The binder covered a two-part surface on its target, a phage protein of bacterial origin. One part was a pair of strands joined by a short loop, and the other was a helical face where lysines surrounded a few nonpolar side chains.

The target sequence was: MAAKTVTIESKDYVFNTLKEAQKYYDTIVKELYDAKLTLTTGQDLEDLKWIYTTYCNHTNYNVDRLKEFDIVGFKGISTVRQNGGQYIPTKCCAVIFSDGTEEEFFTDKAIKEIAIKQNPR

The starting design, a helical minibinder of 92 residues, was: SREELREKVFENLEKSEDFKERLKEIKDYNKEYNPNKDLDKLFEAVVDIAVEEVEDSLEDFDEEVEESDIYEIFEEHPDELREIVLKILESQ

Predicted starting complex, target first:
């Protein structure tokens, strides 16, 4: 048995599996989408900020933007991927920066990258 | 063993409520918005989703399982994946 834990440092919490961590934040994103809410305060905000920032630093993505602008919130959005001639509707997150711009943010991908770095072979 | 892994992979996939929910979302969207939908071939489009669902459910398996092992099982048994996907779609 090879369990890969995921530590969310902003929460000071360890998920026992990657799937549990992904599902926790996917549920938050889905709730935001359904309620048409923007998340701007609280532990869930701190967690999503940590996840996004950690992912960016691990992959050297958007690091200059993080120097210039603050993350002010997250919301749920819907996007559509295509695979094999089929449309794959996907709920995802949008990160909102202090300059008012928004960007797609796939929490499952980010958490997977974090888990891989935390559990090196 | 590879045969034990194959059996567990397809058993866990068929029982997954999350996978069933995802398939319903995909089916409904393509019925409404895709004039070229082909539900008989939907299984080809959802392999990545199926792998993610099964990978986590196999943490208690006797041997270490890598993502590539699950992809290989689906590649070796495409009819079995297709049958499970179609069964789920028909039940909805």
């Amino acid at each position: 048995m090879a369990a890969k834990t995921v530590t969310i440092e902003s929460k000071d919490y360890v998920f026992n599996t990657l799937k549990e961590a992904q599902k926790y934040y996917d549920t938050i994103v889905k709730e935001l989408y359904d309620a048409k809410l923007t998340l701007t305060t609280g532990q869930d905000l701190e967690d999503l900020k940590w996840i996004y920032t950690t992912y960016c630093n691990h992959t050297n993505y958007n690091v200059d933007r993080l120097k210039e602008f603050d993350i002010v919130g997250f919301k749920g959005i819907s996007t559509v991927r295509q695979n094999g001639g089929q449309y794959i509707p996907t709920k995802c997150c949008a990160v909102i920066f202090s300059d008012g711009t928004e960007e797609e943010f796939f929490t499952d991908k980010a958490i997977k990258e974090i888990a891989i770095k935390q559990n090196p072979r | 063993s590879r045969e034990e892994l194959r059996e567990k992979v397809f058993e866990n996939l068929e029982k997954s409520e999350d996978f069933k929910e995802r398939l319903k979302e995909i089916k409904d969207y393509n019925k409404e918005y895709n004039p070229n939908k082909d539900l008989d071939k939907l299984f080809e489009a959802v392999v990545d989703i199926a792998v993610e669902e099964v990978e986590d459910s196999l943490e208690d398996f006797d041997e270490e399982v890598e993502e590539s092992d699950i992809y290989e099982i689906f590649e070796e048994h495409p009819d079995e994946l297709r049958e499970i996907v179609l069964k789920i779609l028909e039940s909805q």

All structures and effects on binding were computed, not measured. Each mutant was made from the template, the best design so far, and its mutations were carried forward only if predicted binding improved.

The first mutant combined N30Q, A45L and E67R. Binder N30, in helix 2, had hydrogen-bonded to the backbone of target Y87; A45, in helix 3, had nestled against target N83 and Q86; and E67 had paired with target K112. Relative to the template, the predicted interaction was much weaker. No reliable complex emerged, possibly because larger side chains crowded the strands.

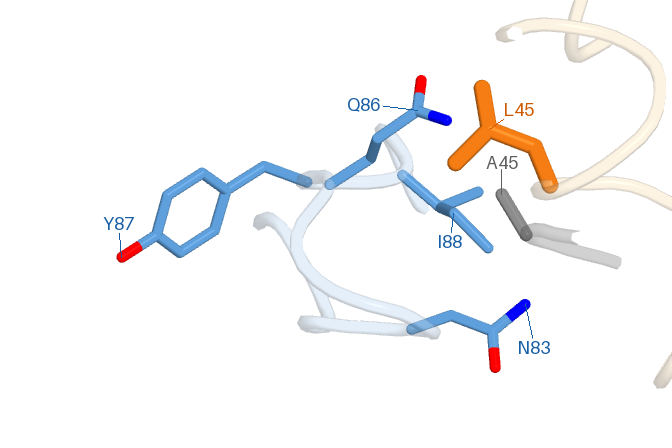
A45L is shown with the old side chain in gray, the new one in orange and target N83, Q86, Y87 and I88 in blue. The close-ups each come from a single predicted structure, whose polar contacts are dashed; a bond that most other predictions lack is treated as absent in the text.

R22L, N34S and L42I altered residues that had, respectively, hydrogen-bonded to the target backbone at P89 and G85 and leaned on target Q86. With these introduced, the computed verdict was severe impairment. The binder could not be placed with confidence. Leucine cannot replace arginine's hydrogen bond, and serine may have been too short to replace asparagine's.

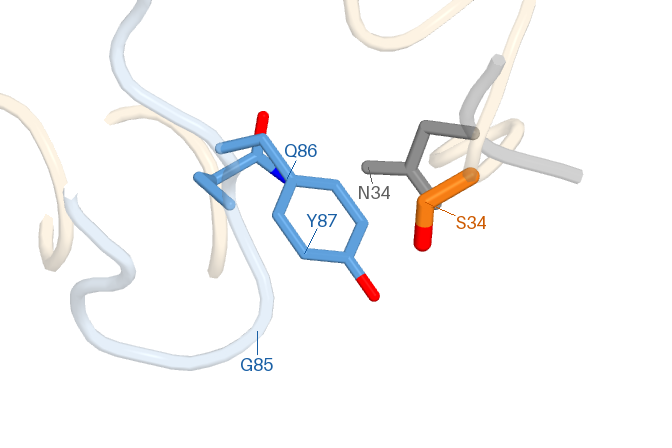
N34S is shown beside target G85, Q86 and Y87.

D18Q, N30I, D38L and E53D came next. Besides backbone-binding N30, they changed the salt-bridge partners of target K23 (D18) and K19 (E53), and D38, which grazed target Q86. Predicted binding fell far below the template's. No dependable arrangement remained, and the loss of the N30 amide was one plausible cause.

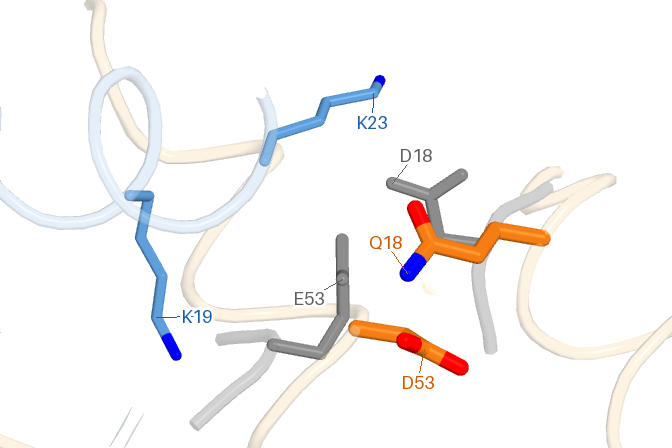
D18Q and E53D are shown with target K19 and K23.

In R22P, I26V, K37R and E44A, the arginine had held the backbone of target P89 and the isoleucine had rested on I88, while the other two only brushed target Q86 and N83. The mutations made the modelled interaction much weaker. The complex became uncertain; proline, lacking a backbone NH, may have distorted helix 2.

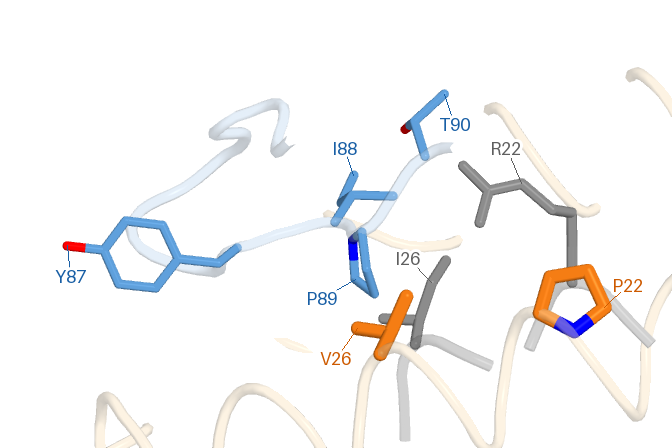
I26V and R22P are shown along target Y87, I88, P89 and T90.

Y29W, E52H and E67D replaced a tyrosine lying on target V80, Y87 and P89, a glutamate near the like-charged target D108, and the partner of target K112. The verdict for predicted binding was a large impairment. Without a credible complex, a poor fit of the broader tryptophan ring could only be suspected.

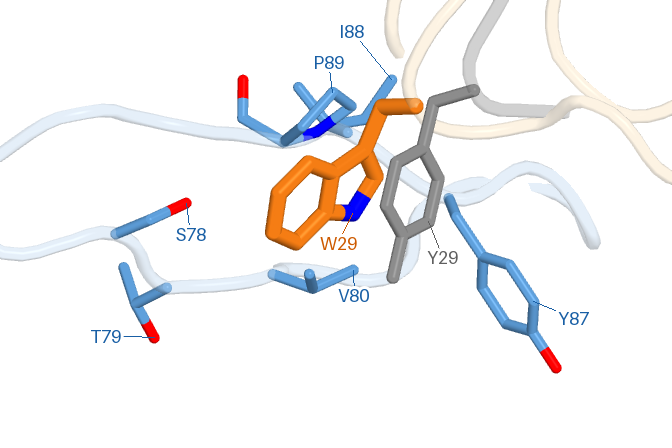
Y29W is laid onto the earlier pose, near target V80, Y87 and P89.

Another mutant carried L42D, E53W and F61W, where the old residues had touched target Q86, paired with K19 and skimmed M1. Computed binding went down against the template. The binder shifted, and its D42 hydrogen-bonded to the backbone of target G85, but neither tryptophan found a stable partner. Losing the salt bridges to target K19 and K112, and the hold of binder A45 on N83, probably outweighed the gains.

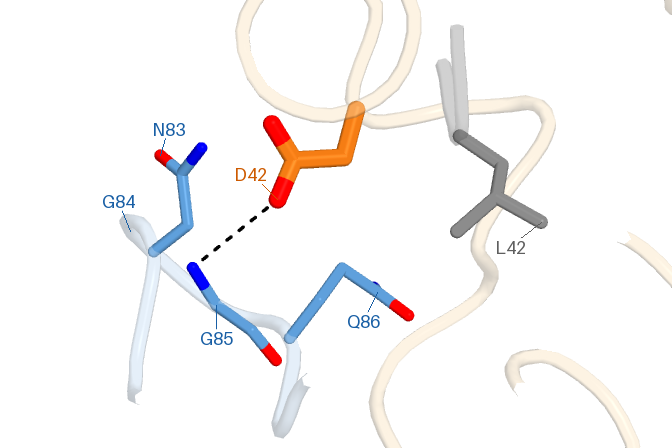
L42D is shown near target N83, G85 and Q86, with the old binder laid onto the new pose.

R22Y, D60L and D62M exchanged the backbone-binding arginine, an aspartate just reaching target M1, and another with no regular partner. Relative to the template, the expected interaction was far weaker. No convincing placement was found, consistent with tyrosine being a poor substitute for arginine's flexible, hydrogen-donating side chain.

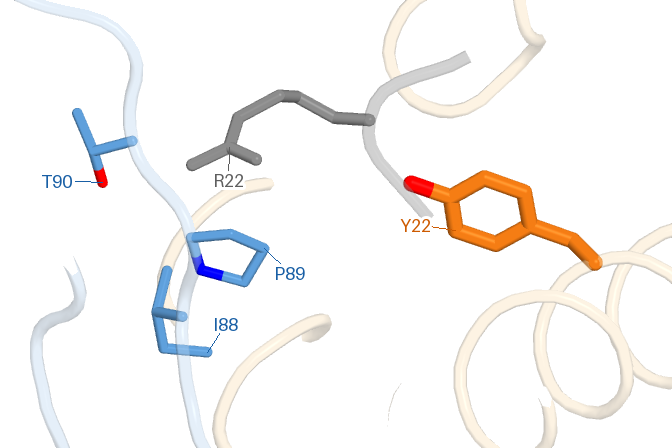
R22Y is laid onto the earlier pose, beside target I88, P89 and T90.

Y29H, L42F, A45E and E67I changed three residues seated on the target's strands and the partner of its K112. Once they were introduced, the predicted result was heavy impairment. The binding mode was unresolved. Glutamate may have been too bulky for the alanine site, and histidine too small and polar for the tyrosine site.

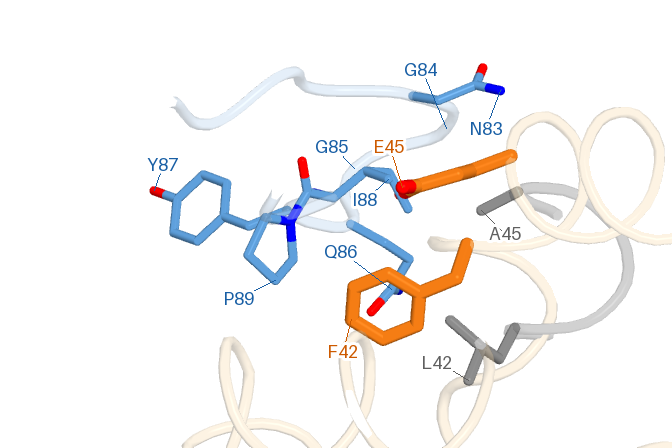
A45E and L42F are laid onto the earlier pose, along target N83 to P89.

R22E, D38L, I49L and D56Q involved the arginine at target P89, two residues lightly touching target Q86 and I88, and an aspartate against target K19. On the binder, they sent modelled binding sharply down. No trustworthy complex formed, perhaps because glutamate cannot donate a hydrogen bond to a backbone carbonyl.

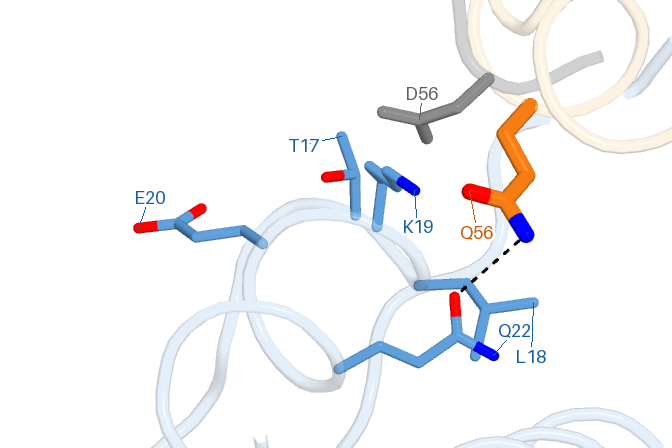
D56Q is shown with target L18, K19 and Q22.

E53D, E59F and L81F followed. Binder E53 had paired with target K19, E59 had rested on target T17, and L81 had no lasting contact. These mutations made the predicted interaction much stronger, and the mutant became the template. D53 kept the salt bridge, F81 stayed clear of the target, and F59 settled among target K4, L18, A115 and I116. Burying a ring on this largely nonpolar patch was the likeliest benefit, although it was not tested alone. Binder D56 also gained contacts with target L18 and Q22, while E67 let go of target K112.

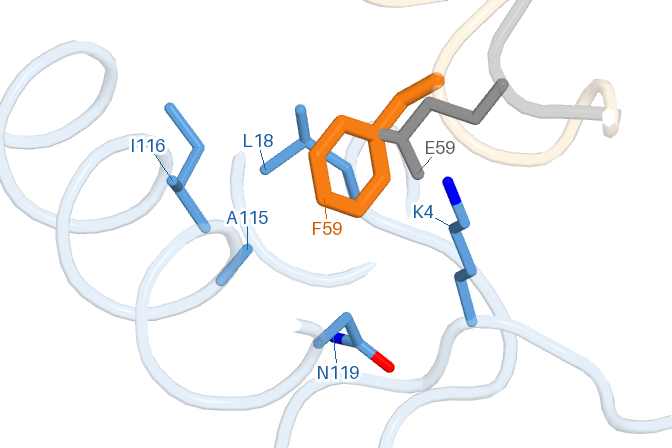
E59F is shown among target K4, L18, A115 and I116, with the old binder laid onto the new pose.

On this template, R22Y, N30L, A45T and F59E changed the residues bonded to target P89 and T90, to Y87 and to N83, along with the new ring. The computed verdict was a large impairment. The binder had no well-defined position, plausibly because both parts of the interface were disturbed at once.

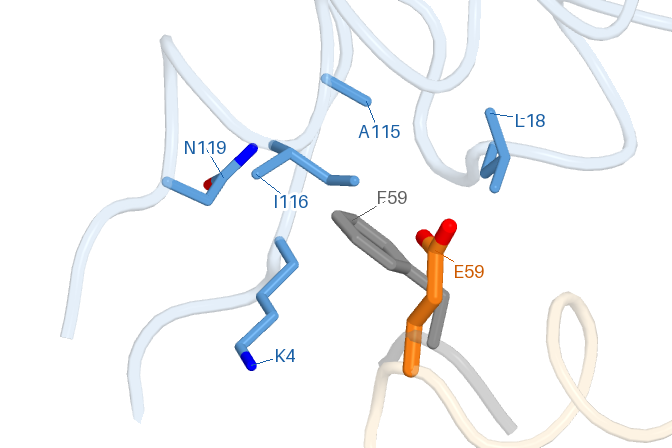
F59E is laid onto the earlier pose, facing target K4, L18, A115 and I116.

R22K, Y29F and N30Q put close chemical relatives at three positions that had met the target's strands around Y87 and P89. Predicted binding dropped far below the template's. Binder K22 held nothing steadily, F29 lay on target I88 and P89 without V80 or Y87, and Q30 bonded to target Q86 instead of the Y87 backbone. The strands thus seemed to demand exact length and geometry as well as similar chemistry.

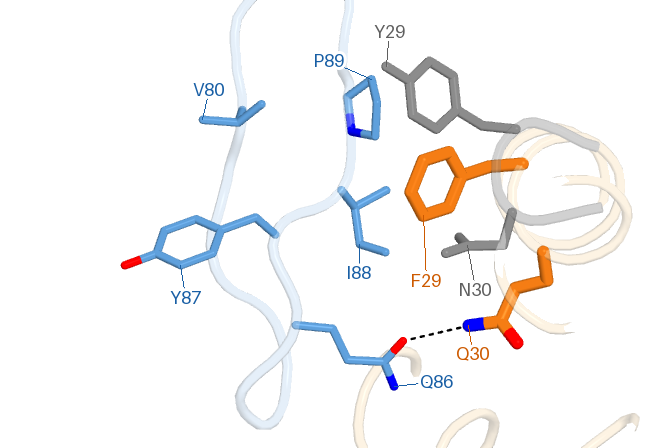
Y29F and N30Q are shown with target V80, Q86, Y87, I88 and P89.

N30L, N34D, A45T and D56E altered the partners of target Y87, G85 and N83, and an aspartate set among target L18, K19, Q22 and K112. Relative to the template, the modelled interaction was much weaker. Binder L30 and D34 disengaged, and R22 lost its backbone bond. T45 bonded to the backbone of target N83 and E56 bridged both lysines, but these contacts apparently could not replace those of the two asparagines.

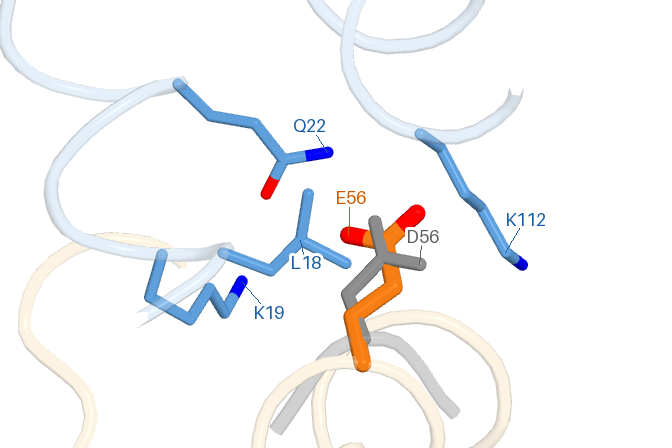
D56E is shown among target L18, K19, Q22 and K112.

N30Y, D56S, F59M and D62E replaced the asparagine at target Y87, the same aspartate, the ring on the nonpolar patch, and a residue grazing target M1. With them introduced, the expected outcome was severe impairment. No reliable structure showed why, though losing an amide, a charge and an aromatic surface could each have contributed.

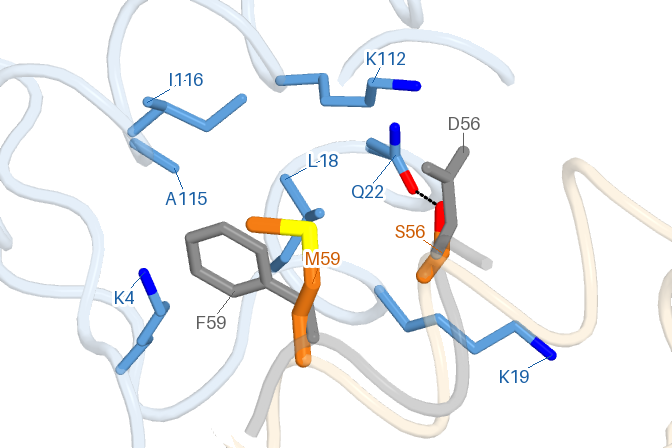
F59M and D56S are shown near target L18, K19, K112, A115 and I116.

Before K37S, I49V, E55H and F61Q, only E55 had a firm contact, a salt bridge with target K112. Binder I49 had skimmed target R81 and I88, F61 had brushed target K4, and K37 had been free. Computed binding went up, and this mutant became the template. S37 hydrogen-bonded to target Q86 and H55 to target K112, while V49 remained marginal and Q61 was unengaged. Binder D48 and S57 also reached target R81 and K19, so the gain may have been spread over several polar contacts.

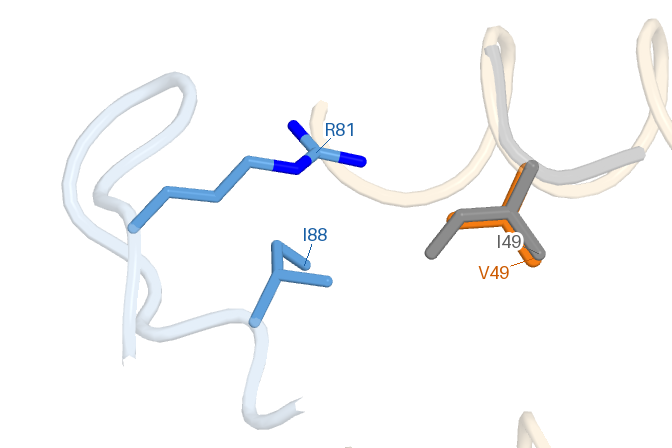
I49V is shown with target R81 and I88.

S37L, S57N, F59E and F81I changed the serines bonded to target Q86 and K19, the ring on the nonpolar patch, and a residue outside the interface. They made the predicted interaction far weaker. Both hydrogen bonds disappeared, and binder E59 left target L18, A115 and I116 for salt bridges with K4 and R121. Such ion pairs compete with water and were probably poor compensation for nonpolar burial.

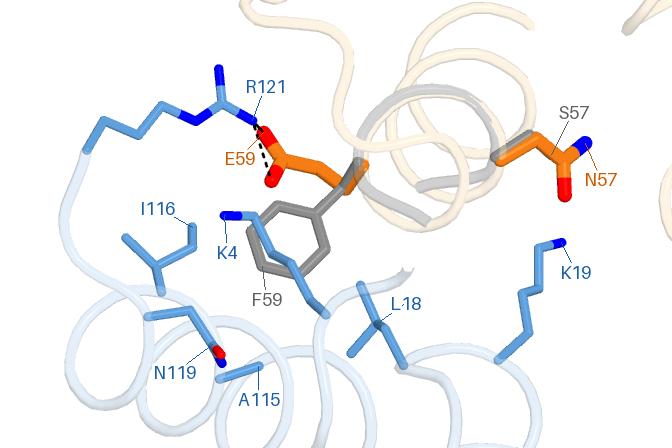
F59E and S57N are shown with target K4, L18, K19, I116 and R121.

D38L, L42T, A45H and V49W replaced the alanine whose backbone bonded to target N83 and three residues in faint contact with the strands. The modelled verdict was impairment. Binder T42, H45 and W49 all gathered on target I88, but the N83 bond vanished, and binder R22 traded target P89 and T90 for D108. The added bulk may have pushed the hydrogen-bonding groups out of register.

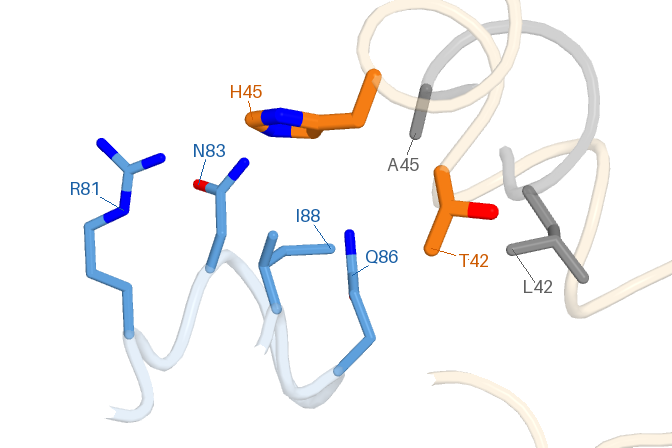
A45H and L42T are shown near target N83, Q86 and I88, with the old binder laid onto the new pose.

F43V, E52T, E63V and E64D were also tried together. Binder E52 had paired with target K109 and E64 had rested on target R121; the others had no persistent contact. Predicted binding rose above the template's, and the mutations were kept. D64 retained target R121 and added a salt bridge to K4, which may have offset the bridge given up by T52. Binder Y33 and L42 regained target Y87 and Q86. The contacts revealed no role for either valine.

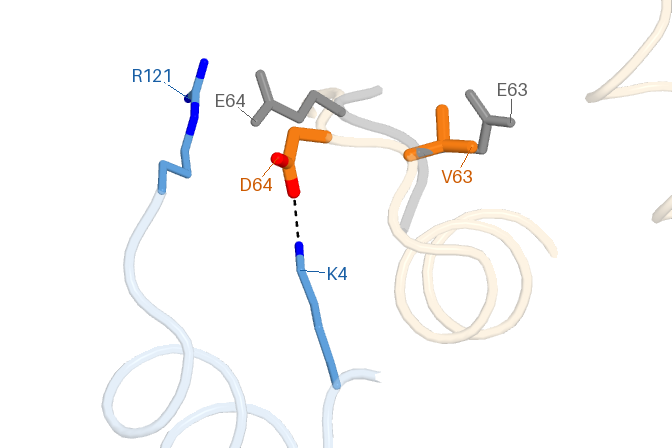
E64D and E63V are shown with target K4 and R121.

That mutant was the best design overall, with a confidently modelled interface and far better predicted binding than the start. It carried K37S, F43V, I49V, E52T, E53D, E55H, E59F, F61Q, E63V, E64D and L81F.

Its sequence was: SREELREKVFENLEKSEDFKERLKEIKDYNKEYNPNSDLDKLVEAVVDVAVTDVHDSLFDQDVDVEESDIYEIFEEHPDEFREIVLKILESQ

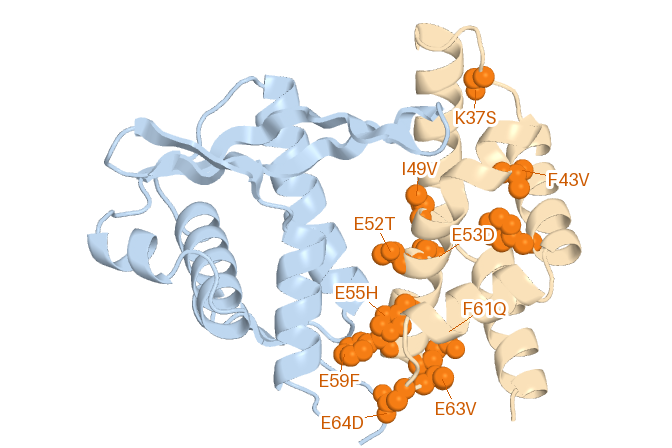
The whole final complex is shown with the target in pale blue, the binder in pale orange and side chains differing from the start as orange spheres.

Along the target's strands, the predictions favored precisely placed hydrogen bonds: binder R22, N30 and N34 to the backbone of target P89, Y87 and G85, supported by S37 at Q86 and D48 at R81. They also favored tyrosine at binder position 29 and a small alanine at 45. On the helical face, they favored phenylalanine at 59 over target L18, A115 and I116, surrounded by acidic binder residues such as D18, D53, D56 and D64 for target K23, K19, K112 and K4. Because mutations always came in groups, these preferences remained inferences. The changes to avoid were replacing the backbone-binding residues, even with close relatives, adding bulk at 45, and exchanging the aromatic contact at 59 for more salt bridges.